Side-chain replacements in a minibinder against a flagellar brake protein

The starting design is a 94-residue minibinder of five helices, modelled against strands and loops of a flagellar brake protein from Bacillota.

Target sequence: MTTLAPNQKVEIEKVVSERRQLYPSYIVDVGEETVTLAAPLTHGRFVFFAPGETLRLYAGTTVFGCAVVGREFVPHPLLIVTRPEVLGKMQRRSFIRLEVSLPVTVRVLDVKEGVPPQVREEVKTVTVDLSAGGVLLAFPHELARDTWVELDLFLAAEKLTLRGRVRRVARAAGRGGPARLGVEFVEPHPRQQDKIVKFIFERQRELRQKGLL

Starting design: NVLLKFMKLELKLLKKELKDAPPEDREILELAIKVQTLQIAALENGDRKEFRKIRREFRRKSKGDRERFRRLWERYYFIAIEEFDDEFKEFWKE

The predicted pose of the binder on its target:
């Protein structure tokens, strides 16, 4: 059972100019019908929230949904929301996944403390799917879970260089097929995430117009 | 206790600012210091009903001062973050 409590750290998700923004906050008070959060502040100004605006809250691994009741500044800067309802468990950020075969160059890294990363192996292959948070790769062999990789992902005419960790390893159907590696991107730049999301959206729209989705 | 720690930091900064406050800011700073002191005491006693009561009463009595409080908090809340960034960095890194 997931319960929100005072002093609990949360992240507030808001869409700003078609981009997701996460603001750290904490719970000030939990009432019967509302929850009171510390008002998030960025660049010396309180973040604006319109009454009725829908928000997501992330607390530990749990995702909640709620709506803005309002902002208060007397006596303290507060954001008041409707009592949040559980939407699910966070398995990482919720990113749209697209089955797509894109060229990718994978550099498998040897990472030792105090030493610059060394490239152990470089493989040119394709994706099986893609999201802003990770990629499923076709790969000629298995890699150990948690192996560090660097990826050159080619989105049409643009190359993105991303760092990631192998999180899932599976053999393809049947013996002798290539392995499939689930790679989570590690600390990707928000601009890179936006480019991947834009690519996915545009490709989905194209495929739907052609009747392929 | 993150809330109590943060409120005590804010109180320290408000008292520092009051010493050199221009006359037009003195009233709002004194009100903020008064309510903050009462709310810290309520939280230290574990009395969340009193904490909520103080908030409601002060909010009602100071209804016309909403914009003055917003500017106050944007100034001093930001200063608190900047002056104690290492403590807040540890709080927000998780």
């Amino acid at each position: 059972m997931t319960t929100l409590a005072p002093n609990q750290k949360v992240e507030i998700e808001k869409v700003v100019s078609e981009r997701r923004q996460l603001y750290p906050s904490y719970i000030v008070d939990v009432g019967e019908e509302t929850v009171t959060l510390a008002a998030p502040l960025t660049h010396g100004r309180f973040v604006f929230f319109a009454p009725g605006e829908t928000l997501r809250l992330y607390a530990g691994t749990t995702v909640f949904g709620c709506a803005v009741v309002g902002r208060e500044f007397v006596p303290h800067p507060l954001l008041i929301v409707t009592r949040p309802e559980v939407l699910g468990k966070m398995q990482r950020r919720s990113f749209i996944r697209l089955e797509v075969s894109l060229p990718v160059t994978v550099r498998v890294l040897d990472v030792k403390e105090g030493v610059p990363p060394q490239v152990r192996e470089e493989v040119k292959t394709v994706t099986v799917d893609l999201s802003a948070g990770g990629v499923l790769l076709a790969f000629p062999h298995e890699l150990a879970r948690d192996t560090w990789v660097e990826l050159d992902l080619f989105l049409a005419a643009e190359k993105l260089t991303l760092r990631g960790r192998v999180r899932r390893v599976a053999r393809a159907a049947g013996r002798g097929g290539p392995a499939r590696l689930g790679v989570e991107f590690v600390e990707p730049h928000p601009r890179q995430q936006d480019k991947i999301v834009k690519f996915i959206f545009e490709r989905q729209r194209e495929l739907r117009q052609k009747g392929l989705l | 206790n993150v809330l109590l720690k943060f409120m005590k930091l804010e109180l320290k900064l408000l008292k520092k600012e009051l010493k050199d406050a221009p006359p037009e800011d003195r009233e709002i700073l004194e009100l903020a210091i008064k309510v903050q002191t009462l709310q810290i005491a309520a939280l230290e006693n574990g009395d969340r009903k009193e904490f909520r009561k103080i908030r409601r009463e002060f909010r009602r009595k100071s209804k016309g001062d909403r914009e003055r409080f917003r500017r106050l908090w944007e100034r001093y809340y930001f200063i608190a973050i900047e002056e104690f960034d290492d403590e807040f960095k540890e709080f927000w890194k998780e």

Helices 1 and 5 lie against the target's Asn7, Lys9 and Tyr26. Helix 3 crosses target Val28 and Asp29, while helix 4 covers the target loops bearing Phe46 and Phe73 through Pro77. Every structure and binding outcome here comes from computation, not measurement. Each variant is compared with the working design, the best obtained up to that point.

1. Given Phe69→Tyr and Glu94→Ile, the binder will likely bind the target no differently. Tyr69 rests against target Phe73 and Val74, as phenylalanine does, while the terminal isoleucine gives up a slight contact with target Lys9. Gains and losses elsewhere may cancel, and the starting design stays.

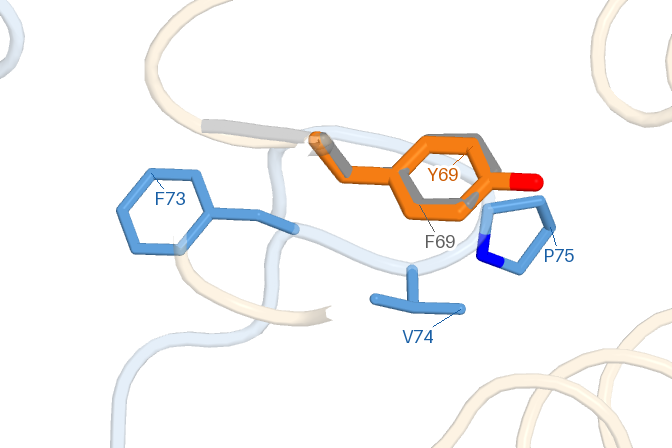
Phe69→Tyr beside target Phe73, Val74 and Pro75, with the old side chain gray, the new one orange and target residues blue. Only one of the repeated predictions is pictured each time, with dashes for its possible hydrogen bonds; a bond that most other predictions lack is treated as absent in the text.

2. Predicted binding improves after Phe51→Trp. In helix 3, phenylalanine touches target Val28, whereas tryptophan extends over Asp29 as well. Elsewhere, binder Val2 meets target Tyr26, and binder Gln36 loses its hydrogen bond to target His76. The broader ring probably covers the strand more fully. This variant becomes the working design.

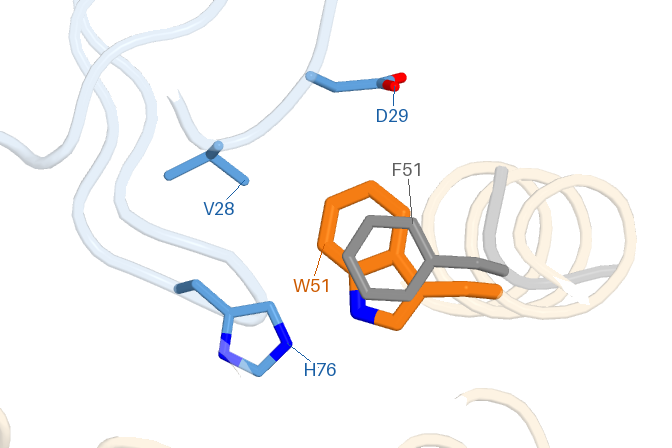
Phe51→Trp with target Val28, Asp29 and His76.

3. The Glu94→Tyr variant is predicted to be an equally effective binder. Glutamate has no lasting target contact here, and tyrosine only grazes target Lys9. The chain end seems too peripheral to contribute much, and Glu94 remains.

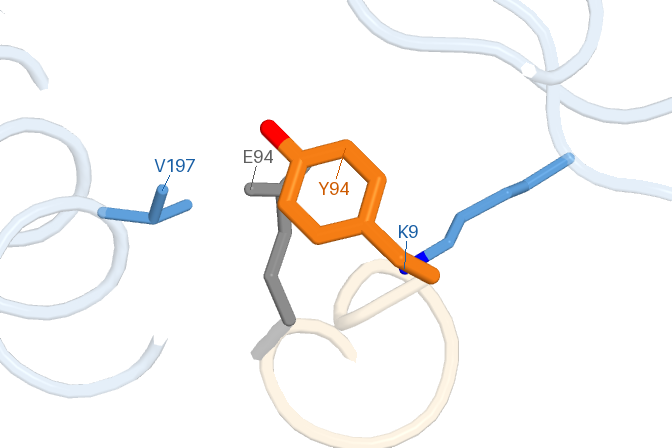
Glu94→Tyr with target Lys9 and Val197, the old binder superimposed on the new pose.

4. With Val2→Leu, the binder is expected to bind about as well. Valine, in helix 1, touches target Asn7 and Tyr26 and forms a backbone hydrogen bond to Asn7. Leucine keeps only the packing against Asn7, yet those losses carry no evident cost. The replacement is set aside.

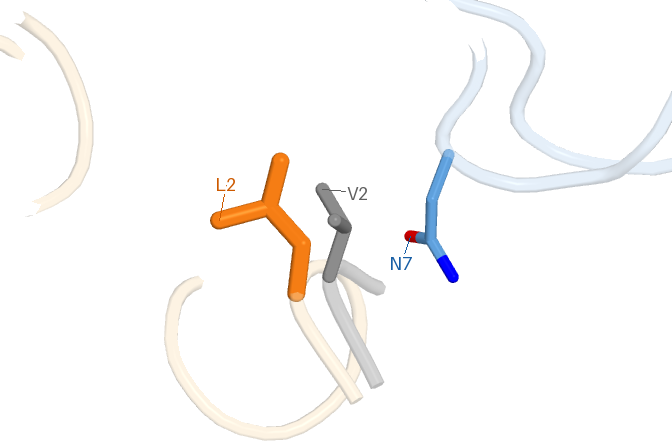
Val2→Leu overlaid beside target Asn7.

5. Computed binding remains comparable after Phe78→Tyr. Phenylalanine, in helix 4, brushes target Gly44, while tyrosine meets Gly211 near the target's C terminus. Binder Arg55 also loses contact with target Pro75. One peripheral contact appears to substitute for another, and Phe78 stays.

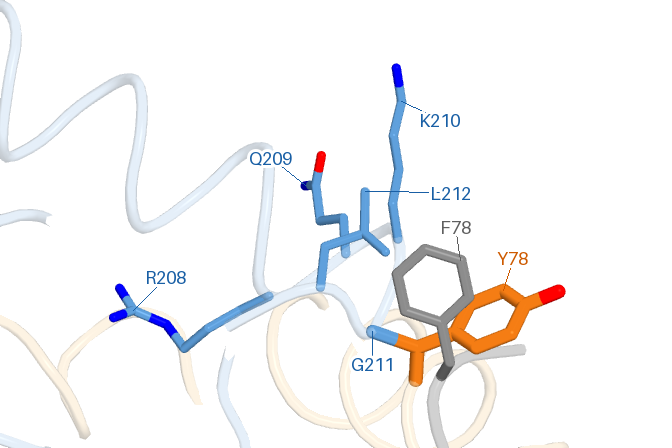
Phe78→Tyr overlaid beside target Arg208 through Leu212.

6. The Phe6→His variant is a stronger binder in the prediction. Both rings lie against target Tyr26 from helix 1, but histidine also forms a hydrogen bond to it. Tyrosine offers an aromatic face and a hydroxyl, so a ring with polar nitrogens plausibly suits it better. His6 joins Trp51 in the working design.

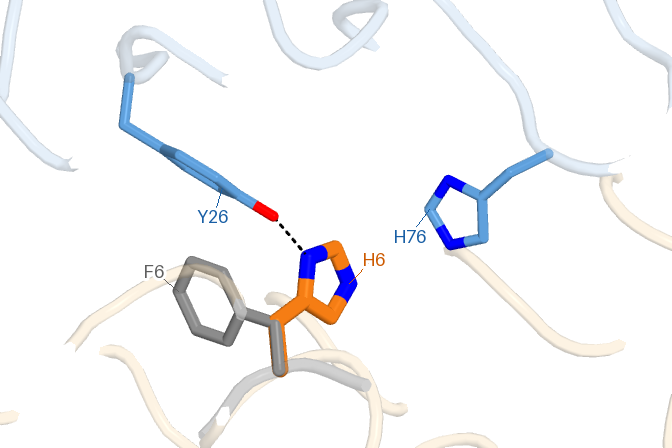
Phe6→His overlaid beside target Tyr26 and His76.

7. Given Leu3→Val and Tyr77→Phe, the binder will probably bind much as before. Val3 preserves leucine's contacts and adds packing against target Asn7. Phe77, lacking a hydroxyl, loses the hydrogen bond to the backbone of target Ala39; it also leaves target His76 and meets Ala38. The pose shifts, and binder Arg52 and Asp85 gain polar contacts that may compensate. Neither replacement is kept.

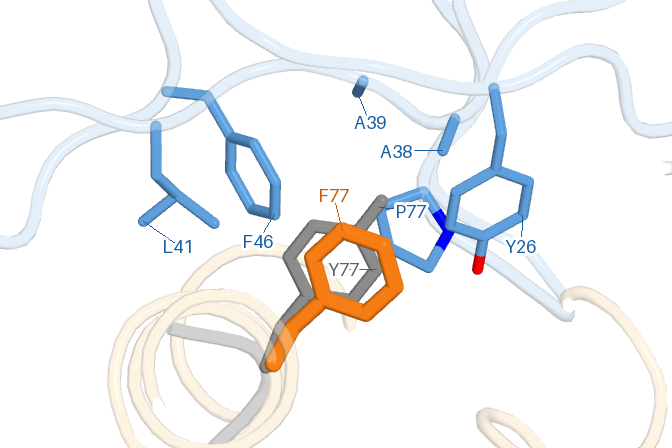
Tyr77→Phe overlaid beside target Tyr26, Ala38, Ala39, Leu41, Phe46 and Pro77.

8. Modelled binding deteriorates after Arg52→Tyr. Arginine, in helix 3, forms a salt bridge with target Asp29. Tyrosine touches the same aspartate and hydrogen-bonds to it, but carries no charge. A neutral donor seems a poor substitute beside this carboxylate, and Arg52 is retained.

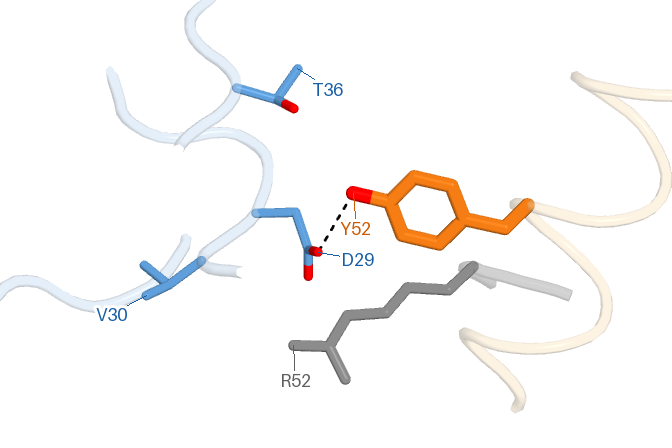
Arg52→Tyr with target Asp29, Val30 and Thr36.

9. The Trp92→Leu variant is predicted to match the working design. Although this helix 5 tryptophan touches target Pro24 through Tyr26 in the starting model, it no longer makes a consistent contact, and neither does leucine. That probably explains the tolerance. Trp92 stays.

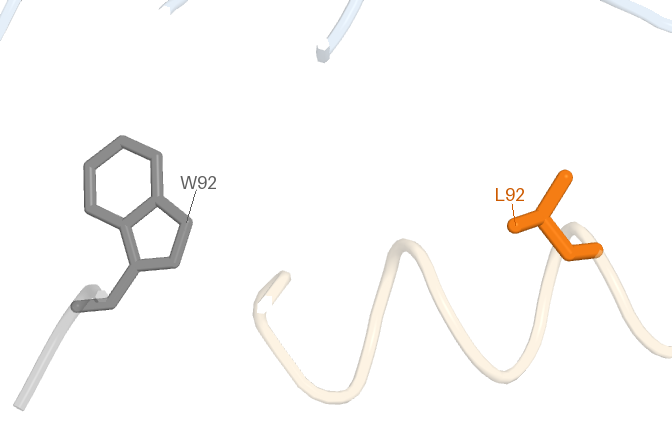
Trp92→Leu overlaid, with no target residue close enough to show.

10. With Arg48→Lys, the binder will likely bind no differently. Lysine loses arginine's contact with target Pro6 and lies against target Asp29, but preserves both the salt bridge to Asp29 and the hydrogen bond to the target's Val28 backbone. Either positively charged donor appears adequate. Arg48 is kept.

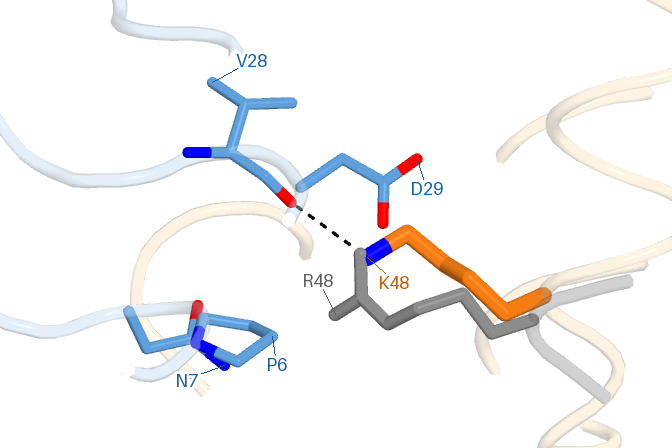
Arg48→Lys with target Pro6, Asn7, Val28 and Asp29.

11. Predicted binding is essentially unchanged after Ser62→Ala. Both small side chains only skim target Val74 from helix 3, so the serine hydroxyl seems to contribute little to the interface. The working design stands.

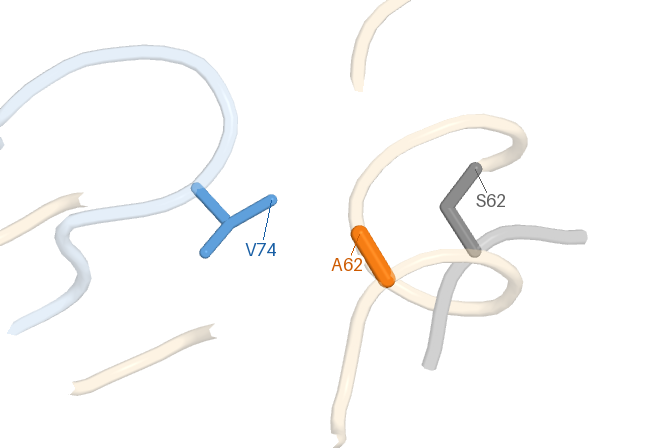
Ser62→Ala beside target Val74.

12. The variant combining Tyr77→Phe and Trp92→Met is computed to be an equally good binder. Tyrosine's hydrogen bond and packing dwindle to a light touch on target Leu41, while Met92 gains contact with target Pro24. The gain may offset the loss, but the pair cannot establish this. Both replacements are dropped.

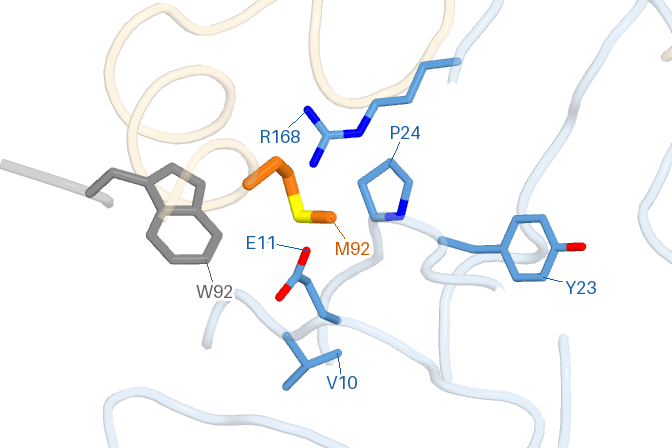
Trp92→Met overlaid beside target Val10, Glu11, Tyr23, Pro24 and Arg168.

13. Given Trp51→Arg, the binder is expected to bind far worse. Arginine scarcely reaches target Val28 and Asp29, which tryptophan covers. Binder Arg48 loses its hydrogen bond to the Val28 backbone and binder Arg55 leaves target Leu78, although binder Arg52 gains a hydrogen bond to the target's Val30 backbone. With the second variant, this suggests that position 51 needs a broad, largely nonpolar surface, despite the nearby acid. Trp51 remains.

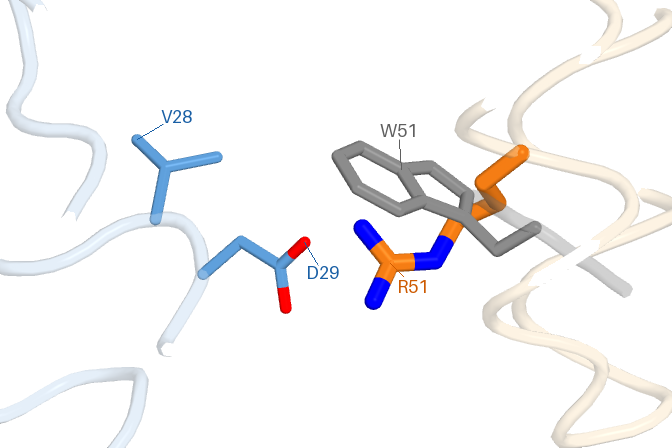
Trp51→Arg with target Val28 and Asp29.

14. Predicted binding improves after Val2→Leu and Met7→Leu. Leu2 keeps valine's backbone hydrogen bond to target Asn7 and its contact with Tyr26, and also reaches target Lys9. Leu7 meets target His76, where methionine has no regular contact. Helix 1 may therefore sit more snugly. Val2→Leu alone made little difference, but that was before His6 entered, so neither leucine can take sole credit. Both are carried forward.

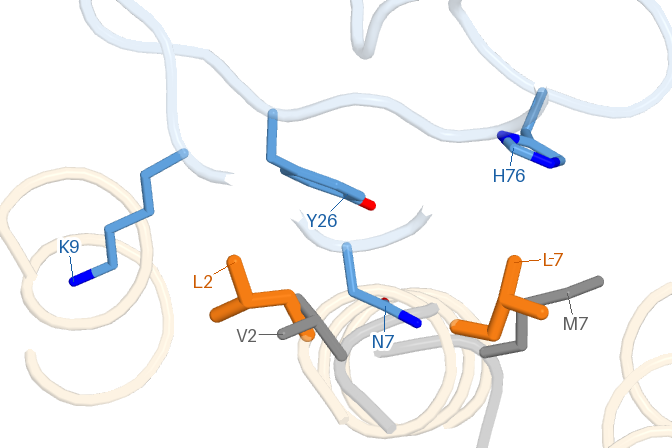
Val2→Leu and Met7→Leu with target Asn7, Lys9, Tyr26 and His76.

15. The Ile81→Pro variant is predicted to be a weaker binder. Neither residue holds a contact with the target. Binder Tyr77 loses its contact with target Pro77, while binder Arg52 gains packing against target Asp29. Proline cannot donate a backbone hydrogen bond and may distort helix 4, a turn from binder Tyr77. Ile81 is retained.

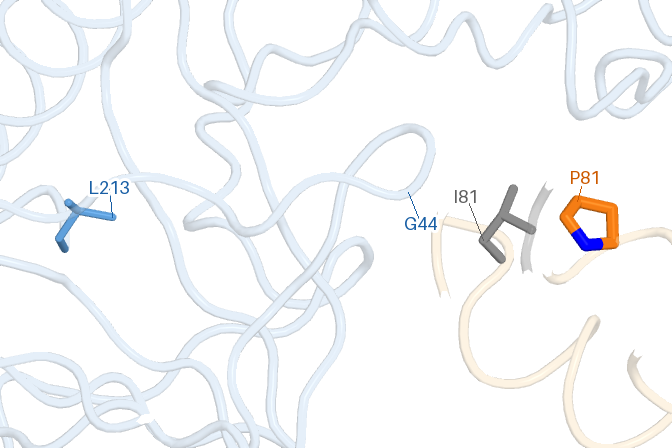
Ile81→Pro with target Gly44 and Leu213.

The best design overall is the fourteenth variant, carrying Val2→Leu, Phe6→His, Met7→Leu and Phe51→Trp. It is predicted to bind far better than the starting design, and its interface is modelled with confidence.

Final design: NLLLKHLKLELKLLKKELKDAPPEDREILELAIKVQTLQIAALENGDRKEWRKIRREFRRKSKGDRERFRRLWERYYFIAIEEFDDEFKEFWKE

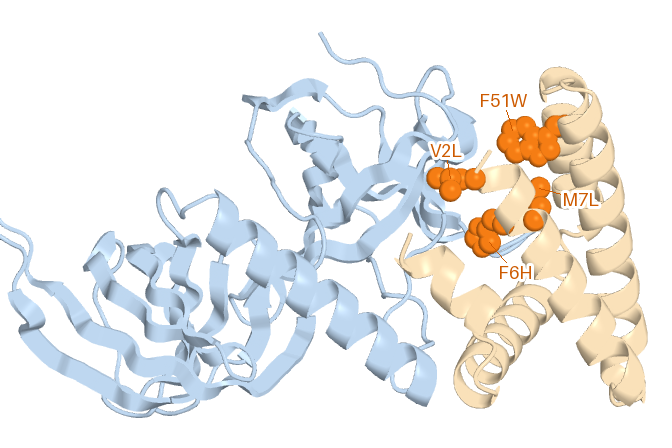
The final complex, with the target pale blue, the binder pale orange and side chains that differ from the start as orange spheres.

Against this target, the predictions favor a large aromatic side chain at binder position 51, over target Val28 and Asp29, flanked by positive charges at 48 and 52 that pair with Asp29. In helix 1, they favor a hydrogen-bonding ring at position 6 beside target Tyr26, and leucines at 2 and 7 taken together. The backbone at binder positions 2 and 3 hydrogen-bonds to target Asn7.

The target's Phe73 through Pro77 loop is covered largely by binder Phe58, Phe69 and Trp73, the last also hydrogen-bonding to its backbone, while binder Tyr77 meets target Leu41 and Phe46. Aromatic residues appear well suited here, although positions 58 and 73 are untested. The replacements tried at binder positions 62, 78, 92 and 94 offer no predicted gain. The changes to avoid are arginine at 51, an uncharged ring at 52 and proline within helix 4 at 81.